# Mutating a minibinder against a Crinkler effector domain

## The starting design

The starting design is a 94-residue minibinder that lays its β-sheet against strands and loops of a Crinkler effector protein N-terminal domain-containing protein from Mortierellaceae.

Target (possibly one domain of the protein): METPTPQGSLSLFAVINGKKVNQAITIDIQMSRTISDLRDVIKVQFPLDLHYDDCKHLHNIPAGQMTLWRAVLPHPDHWPGLKGMGDETVTLDKCKTKVKLGLDELVCDVFTRENYSPKGGMMFVVFEFDI

Starting design: MSLKELLKAEEGTATFTKPLPPDNEISEVIVTISKLGDVLNIALRDKKTKKSLAIAPFDIETGEEYIVLPAKKDKEAIGKAMEEVIEEIRELLQ

Backbone model:
């Protein structure tokens, strides 16, 4: 019945291009899933978390109009511990690296040990809508 | 799996519940820690609503981390809860 999957799940941080870092959400996804599946999970999840006036108009845009990026956001300042940070606006133009994700790619091929390091910044899924 | 087991593994996820002090609107958070290589993604969610409250990527090799607080209420308690999780990780890595 239960076949143990050695690990199956990864928690990713997702944020809307042009919105603030503190509007990021957590997305759980199985590593064997496609980026198309990740897009669909984000589409379902983000309206539940992000119901501010500046996000509500995005709730009705279909998943087919969403584009996902693996992006590294710059560190604001080097500091350990608690700060009330996150009011910086995420824009893909400001990211240290960014890679547009293809829908057929697997999560495990996109988020690898080699590219999943916050050493120059924070790695996020940045998503945006074709309007 | 436990946090101790997660830190020894190449990859995986640990999940547990952490109470907040009683004078907060949120009484408990779910802590999810996802590991891939040297990176931990640490997330706190409201146990009741499942809303994202805090996120922190943590680099095991360098010890660098960055805390983001999407929470709109109980921010001080949630931030402290995240700091406590990070400190536990640091102690287990010693």
């Amino acid at each position: 019945m239960e076949t143990p999957t050695p690990q199956g799940s990864l928690s990713l941080f997702a944020v809307i291009n042009g919105k603030k870092v503190n509007q990021a959400i957590t997305i759980d996804i199985q590593m064997s899933r496609t980026i198309s599946d990740l897009r669909d999970v984000i589409k379902v999840q983000f309206p539940l978390d992000l119901h501010y006036d500046d996000c509500k108009h995005l709730h009705n845009i279909p998943a087919g109009q969403m584009t996902l990026w693996r992006a590294v956001l710059p560190h604001p300042d080097h500091w350990p511990g608690l700060k009330g940070m996150g009011d910086e606006t995420v824009t893909l133009d400001k990211c240290k690296t960014k890679v547009k994700l293809g829908l057929d790619e697997l999560v495990c091929d996109v988020f690898t040990r080699e590219n999943y390091s916050p050493k120059g910044g924070m790695m996020f899924v940045v998503f945006e809508f074709d309007i | 799996m436990s946090l101790k087991e997660l830190l020894k593994a190449e990859e995986g996820t640990a999940t547990f519940t952490k109470p907040l002090p009683p004078d907060n609107e949120i009484s408990e958070v779910i802590v999810t820690i996802s590991k891939l290589g040297d990176v931990l993604n640490i997330a706190l969610r409201d146990k009741k609503t499942k809303k994202s409250l805090a996120i922190a990527p943590f680099d095991i090799e360098t010890g660098e981390e960055y805390i983001v607080l999407p929470a709109k209420k109980d921010k001080e308690a949630i931030g402290k809860a995240m700091e406590e999780v990070i400190e536990e990780i640091r102690e287990l890595l010693q």

All structures and outcomes here come from computational prediction, with nothing measured in a laboratory.

Binder residues T13, S34 and N41 hydrogen-bond to the target backbone at S9 and S11. Binder I55 and P57 cover target F13, while binder L36 and V39 lean on the loop carrying target Y116. Salt bridges join binder E10 to target R113 and binder R45 to target D28.

Each mutant is built on and compared with the template, the best design so far.

## E64K

The first mutation is E64K, and predicted binding improves. In binder strand 5, the glutamate only grazes target H75 and K119, whereas the lysine rests against H75. Its longer, flexible chain may reach the ring more easily, and its positive charge may suit a loop that includes target D77. E64K enters the template.

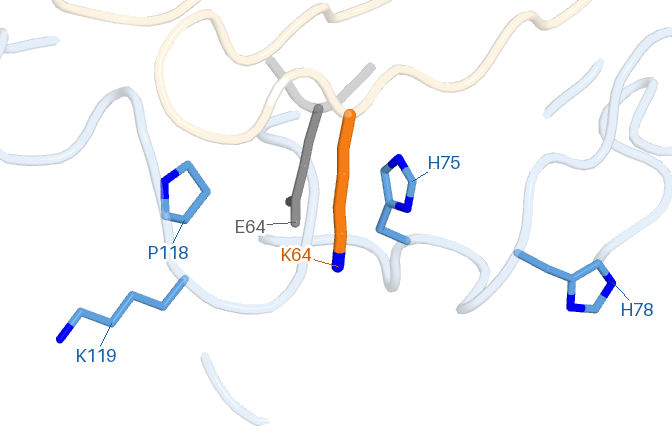
E64K beside target H75, H78, P118 and K119, with the old side chain gray, the new one orange and target residues blue. Throughout, dashed lines are the polar contacts of just the one model drawn; a bond that most other predictions lack is treated as absent in the text.

## P57S and P70L

Together, P57S and P70L are predicted to make a tighter binder than the template. In strand 4, binder S57 keeps the proline's contact with target M122 but gives up target F13. The loop leucine at binder position 70 reaches target A24 as well as N22. Elsewhere, binder I55 gains target M122, and binder Y66 replaces K64 against target H75.

Removing two prolines may let the backbone settle more comfortably, but neither mutation can be credited alone. Both are carried forward.

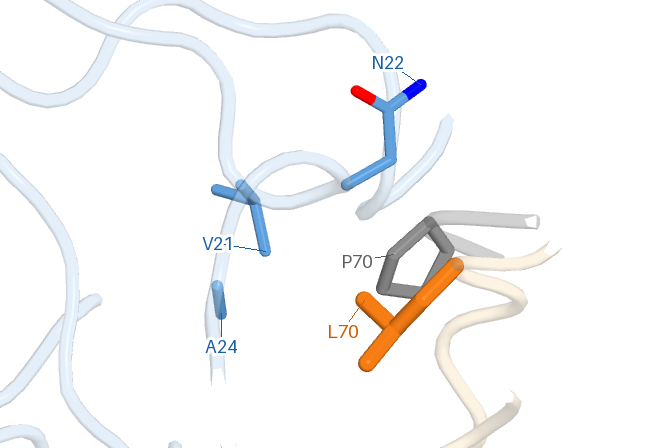
P70L with target V21, N22 and A24.

## T32E and K72F

For this binder, T32E with K72F is binding-neutral in the prediction. In strand 2, the glutamate forms a hydrogen bond to target S11 that threonine lacks, but brings its negative charge close to target D28. The loop phenylalanine keeps the lysine's contact with target Y52 and adds target H51. Repulsion may cancel the gains. The template is unchanged.

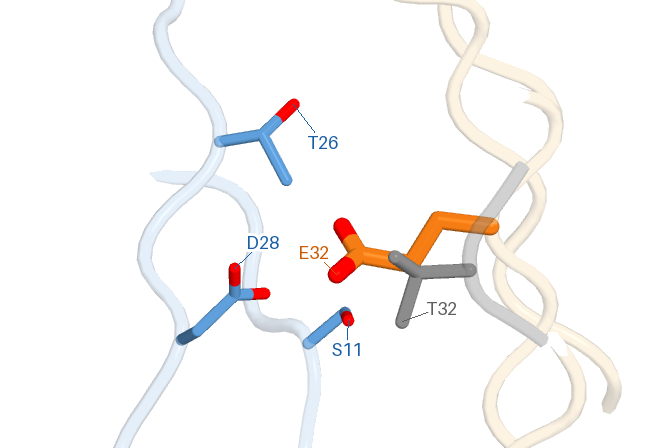
T32E with target S11, T26 and D28.

## E11I

The modelled affinity of the E11I mutant seems about the same as the template's. In strand 1, glutamate lies against target M31 alone, while isoleucine reaches a largely nonpolar patch of target P6, L10, M31, C108 and T112. However, binder L36, V39 and N41 all lose interactions with target Y116, so one patch is apparently traded for another. The mutation is not kept.

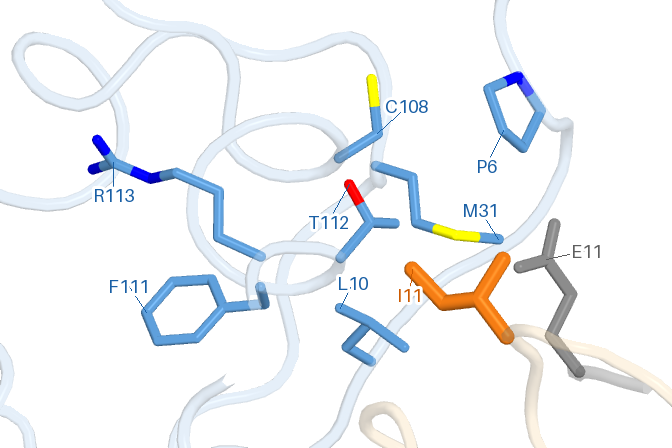
E11I among target residues including P6, L10, M31, C108 and T112.

## L70Y and K72L

Introducing L70Y and K72L is expected to lower binding sharply. Binder Y70 retains the leucine's contacts with target N22 and A24 and adds a hydrogen bond to the A24 backbone. Binder L72, unlike the lysine that lay against target Y52, finds no lasting partner.

The whole binder shifts, separating its I55 from target M122 and F124 and its S57 from target M122. This displacement probably outweighs the new bond, though either loop mutation could cause it. Neither is kept.

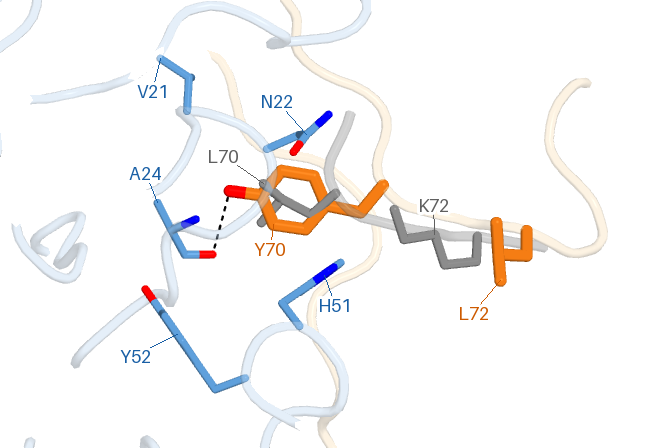
L70Y and K72L with target V21, N22, A24, H51 and Y52.

## I55L

After I55L, computed binding remains comparable. Both isomers reach from strand 4 to target F13 and F124, but leucine exchanges target M122 for T26. Moving the branch point seems to redistribute the packing without improving it. The template retains isoleucine.

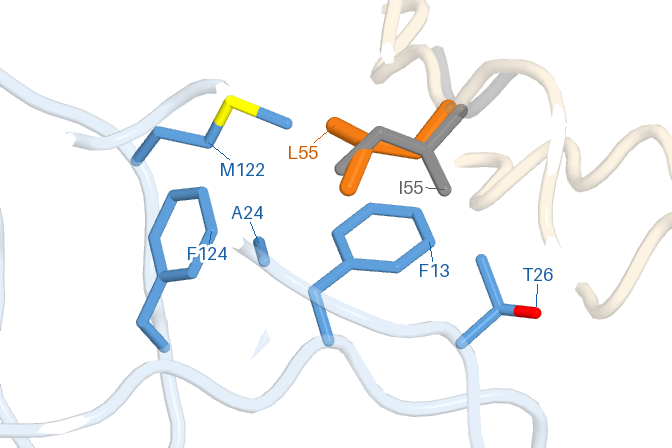
I55L with target F13, A24, T26, M122 and F124.

## V39G

The mutation considered here is V39G, and predicted binding improves. The strand 3 valine presses against target Y116, whereas glycine scarcely meets target Y116 or S117. The gains appear elsewhere: binder D59 hydrogen-bonds to target S117, and binder K64 forms a salt bridge with target D77.

Glycine is usually costly in a strand, but removing a side chain here may let the target's loops approach the sheet. V39G joins the template.

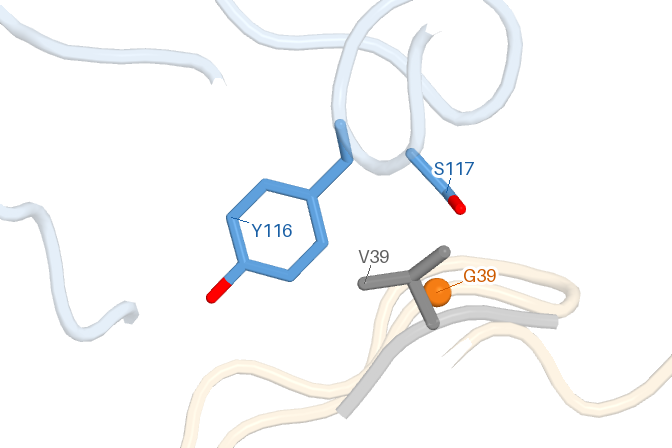
V39G with target Y116 and S117.

## S52Y

S52Y likely gives a looser binder, according to the prediction. The loop serine hydrogen-bonds to the backbone of target T26, while tyrosine merely lies against that residue. Binder A43 also loses target T26, and binder T13 loses its bond to target S9. The ring probably holds its hydroxyl too far out to replace serine's. Serine stays.

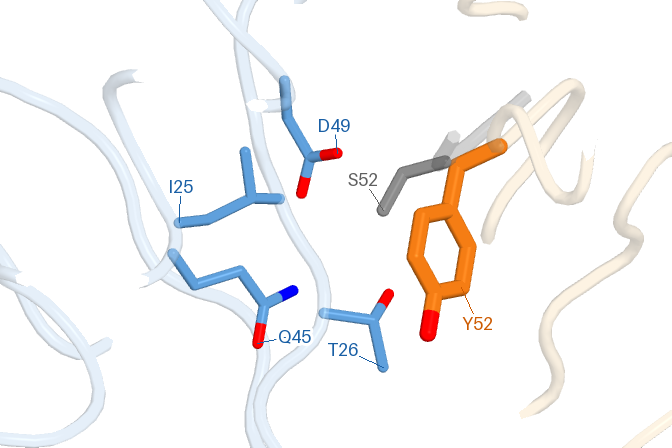
S52Y with target I25, T26, Q45 and D49.

## A56G

For this binder, A56G is predicted to be neutral. Alanine and glycine at this strand 4 position both lie at the fringe of target F13 and M122, so the methyl group appears neither to support nor to obstruct the interface. The template keeps alanine.

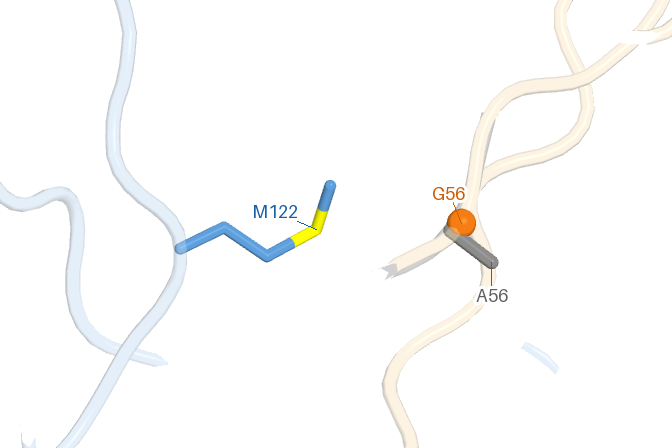
A56G with target M122.

## I42V and F58N

The mutant carrying I42V and F58N has much the same computed affinity as the template. In strand 3, either side chain at binder position 42 only brushes target F13. In strand 4, binder N58 makes a backbone hydrogen bond with target S117, which the phenylalanine hardly reaches. Binder K64 meanwhile trades its salt bridge with target D77 for hydrogen bonds to target S117 and P118, perhaps an even exchange. Neither mutation is adopted.

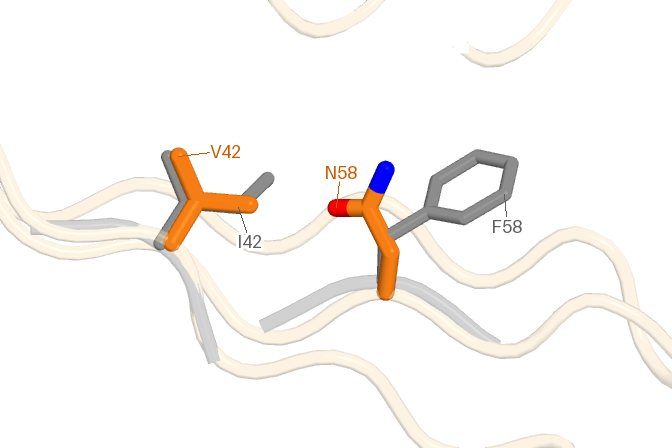
F58N and I42V, with no target residue near enough to be drawn.

## S34L

Introducing S34L is predicted to lower binding. In the template, this strand 2 serine nestles against target L10 and S11 and hydrogen-bonds to both the S11 backbone and target Y116. Leucine retains only the L10 contact. Binder L36 also loses target L10 and T112, and binder N41 loses its bond to target S11, suggesting that the added bulk disturbs the neighbors. Serine is retained.

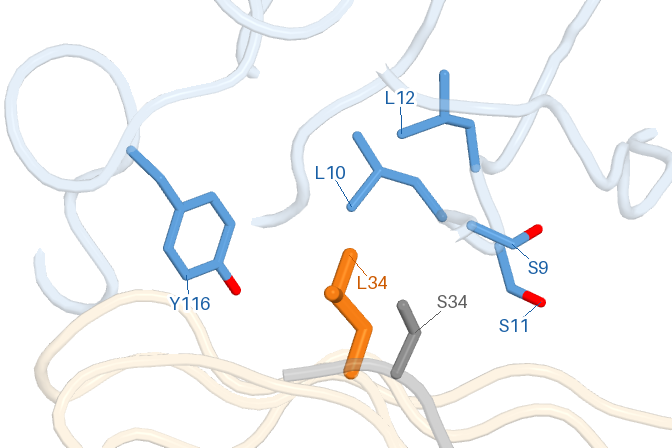
S34L with target S9, L10, S11, L12 and Y116.

## G39T

After G39T, modelled binding deteriorates. Threonine makes more direct contact than glycine, touching target Y116 and S117 and hydrogen-bonding to the latter, but binder D59 loses its own bond to target S117. Threonine is β-branched like the original valine, and both may hold this target loop away from the sheet. Glycine stays.

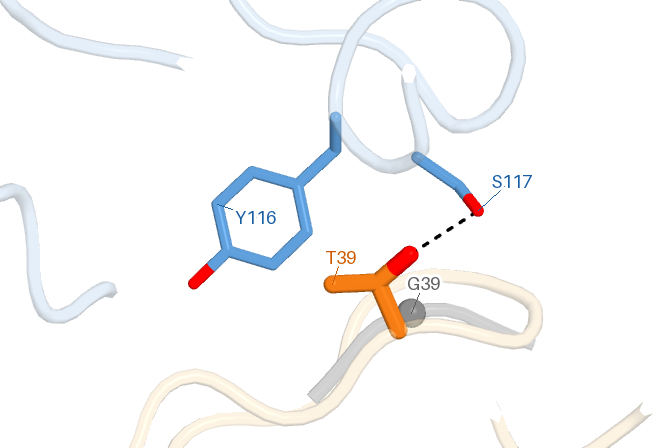
G39T with target Y116 and S117.

## K35A and I55L

Here the mutations are K35A and I55L, and predicted binding worsens. Binder position 35, in strand 2, is marginal in both forms: lysine skims target Y116 and alanine skims target L10. Binder L55 holds target F13 but loses M122 and F124. Binder L36 also parts from target L10 and T112, and binder N41 loses its bond to target Y116.

I55L alone was neutral, which casts suspicion on K35A, but that comparison preceded V39G and cannot settle the cause. The pair is dropped.

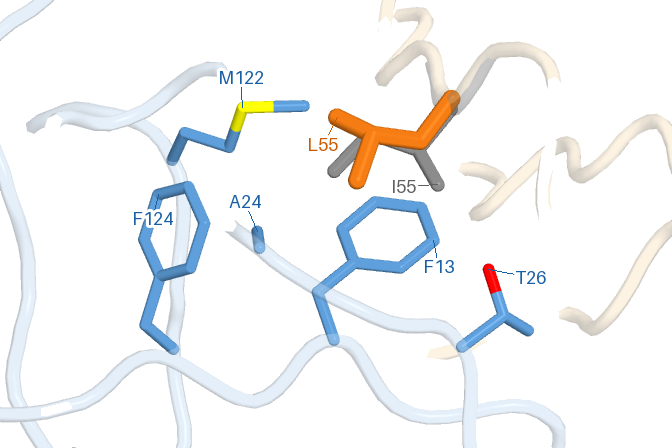
I55L with target F13, A24, T26, M122 and F124.

## K64N

K64N is expected to leave the binder neither tighter nor looser. The shorter, uncharged asparagine loses the salt bridge to target D77 and has no consistent contact. The bridge therefore seems dispensable, and the earlier benefit of E64K may owe more to removing glutamate than to adding lysine. The template keeps lysine.

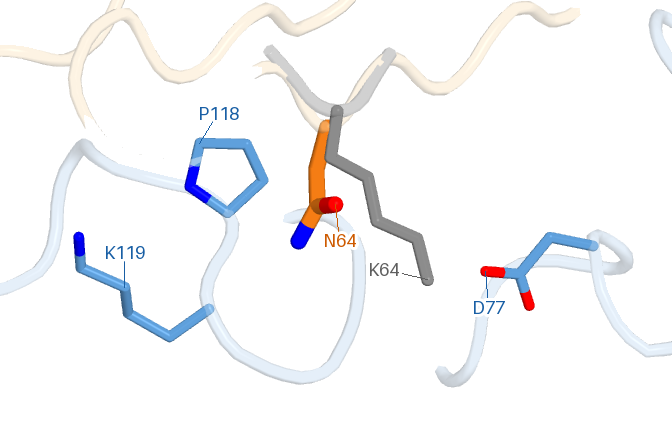
K64N with target D77, P118 and K119.

## S34Q

For this binder, S34Q hinders predicted binding. Glutamine preserves the hydrogen bond to the target S11 backbone and touches target L10 and Y116, but lacks serine's bond to Y116. Binder T13 and N41 lose their bonds to the target backbone at S9 and S11. Polarity alone seems insufficient when the side chain is this long. The template is unchanged.

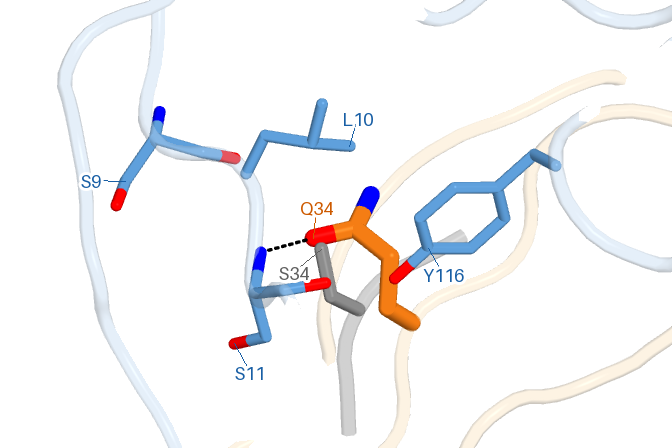
S34Q with target S9, L10, S11 and Y116.

## S34A and L36F

With S34A and L36F, computed affinity is far lower than the template's. Alanine touches target S11 but makes neither of serine's hydrogen bonds. Further along strand 2, phenylalanine keeps the leucine's contacts with target L10, T112 and Y116 and adds target M31 and R113. Binder R45 and S52, however, both lose their bonds to the target T26 backbone.

The missing hydroxyl, the larger ring or both may be responsible. Neither mutation is kept.

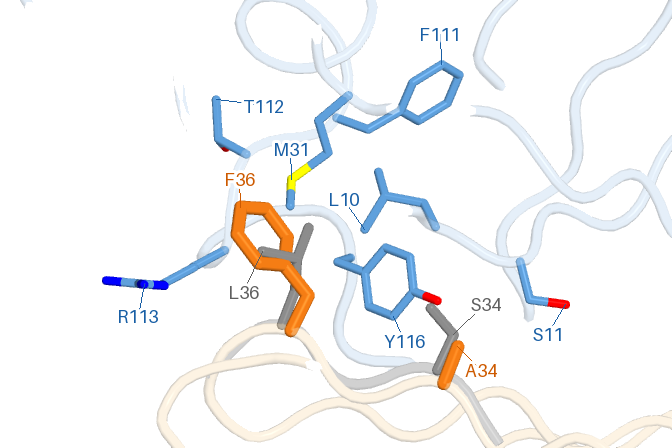
L36F and S34A with target residues including L10, S11, M31, T112, R113 and Y116.

## S34D

Introducing S34D is expected to lower binding. Aspartate still meets target L10 and S11 and adds a second hydrogen bond to S11, but loses the one to target Y116. Binder T13, R45 and D59 lose bonds to target S9, T26 and S117, respectively. As with the other replacements, the site appears to prefer a small, neutral hydroxyl. Serine remains.

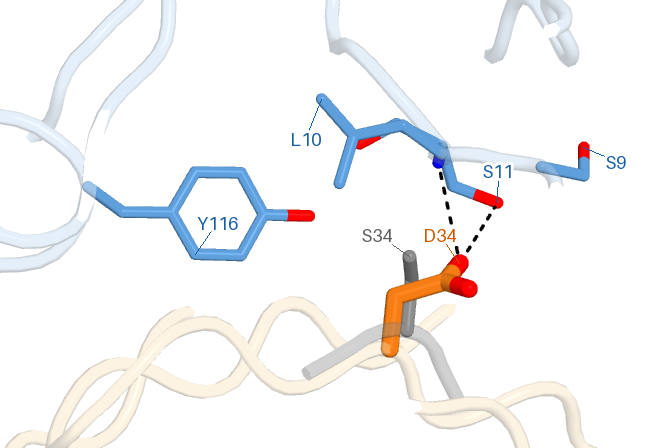
S34D with target S9, L10, S11 and Y116.

## The final design

The best design carries V39G, P57S, E64K and P70L. It is predicted to bind far better than the starting design, and its interface is modelled with confidence.

Final design: MSLKELLKAEEGTATFTKPLPPDNEISEVIVTISKLGDGLNIALRDKKTKKSLAIASFDIETGKEYIVLLAKKDKEAIGKAMEEVIEEIRELLQ

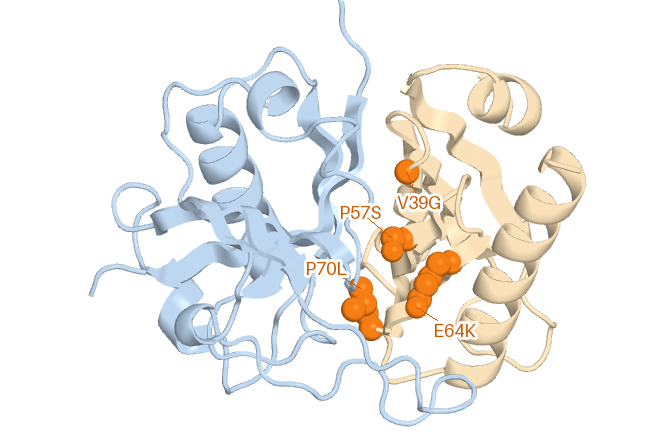
The final complex, with the target pale blue, the binder pale orange and side chains that differ from the start as orange spheres.

## What this target wants from a binder

The predictions favor a sheet that hydrogen-bonds to the target's exposed backbone: binder T13 to target S9, binder S34 and N41 to target S11, and binder R45 and S52 to target T26. Serine is preferred over every alternative tried at binder positions 34 and 52. Binder E10 and R45 supply charges complementary to target R113 and D28.

Around these bonds, the favored design uses aliphatic side chains: binder L36 against target L10, T112 and Y116, binder I55 against target F13, M122 and F124, and binder L70 against target N22 and A24. The benefit of binder L70 is seen only together with S57. Binder position 39 does best with glycine, and position 64 accepts lysine or asparagine.

On the binder, the predictions argue against β-branched residues at 39, glutamate at 64, larger side chains at 34 and tyrosine at 52. They also disfavor the pairs L70Y with K72L, S34A with L36F, and K35A with I55L. Extra contacts at one position often bring no predicted gain when established contacts elsewhere are lost.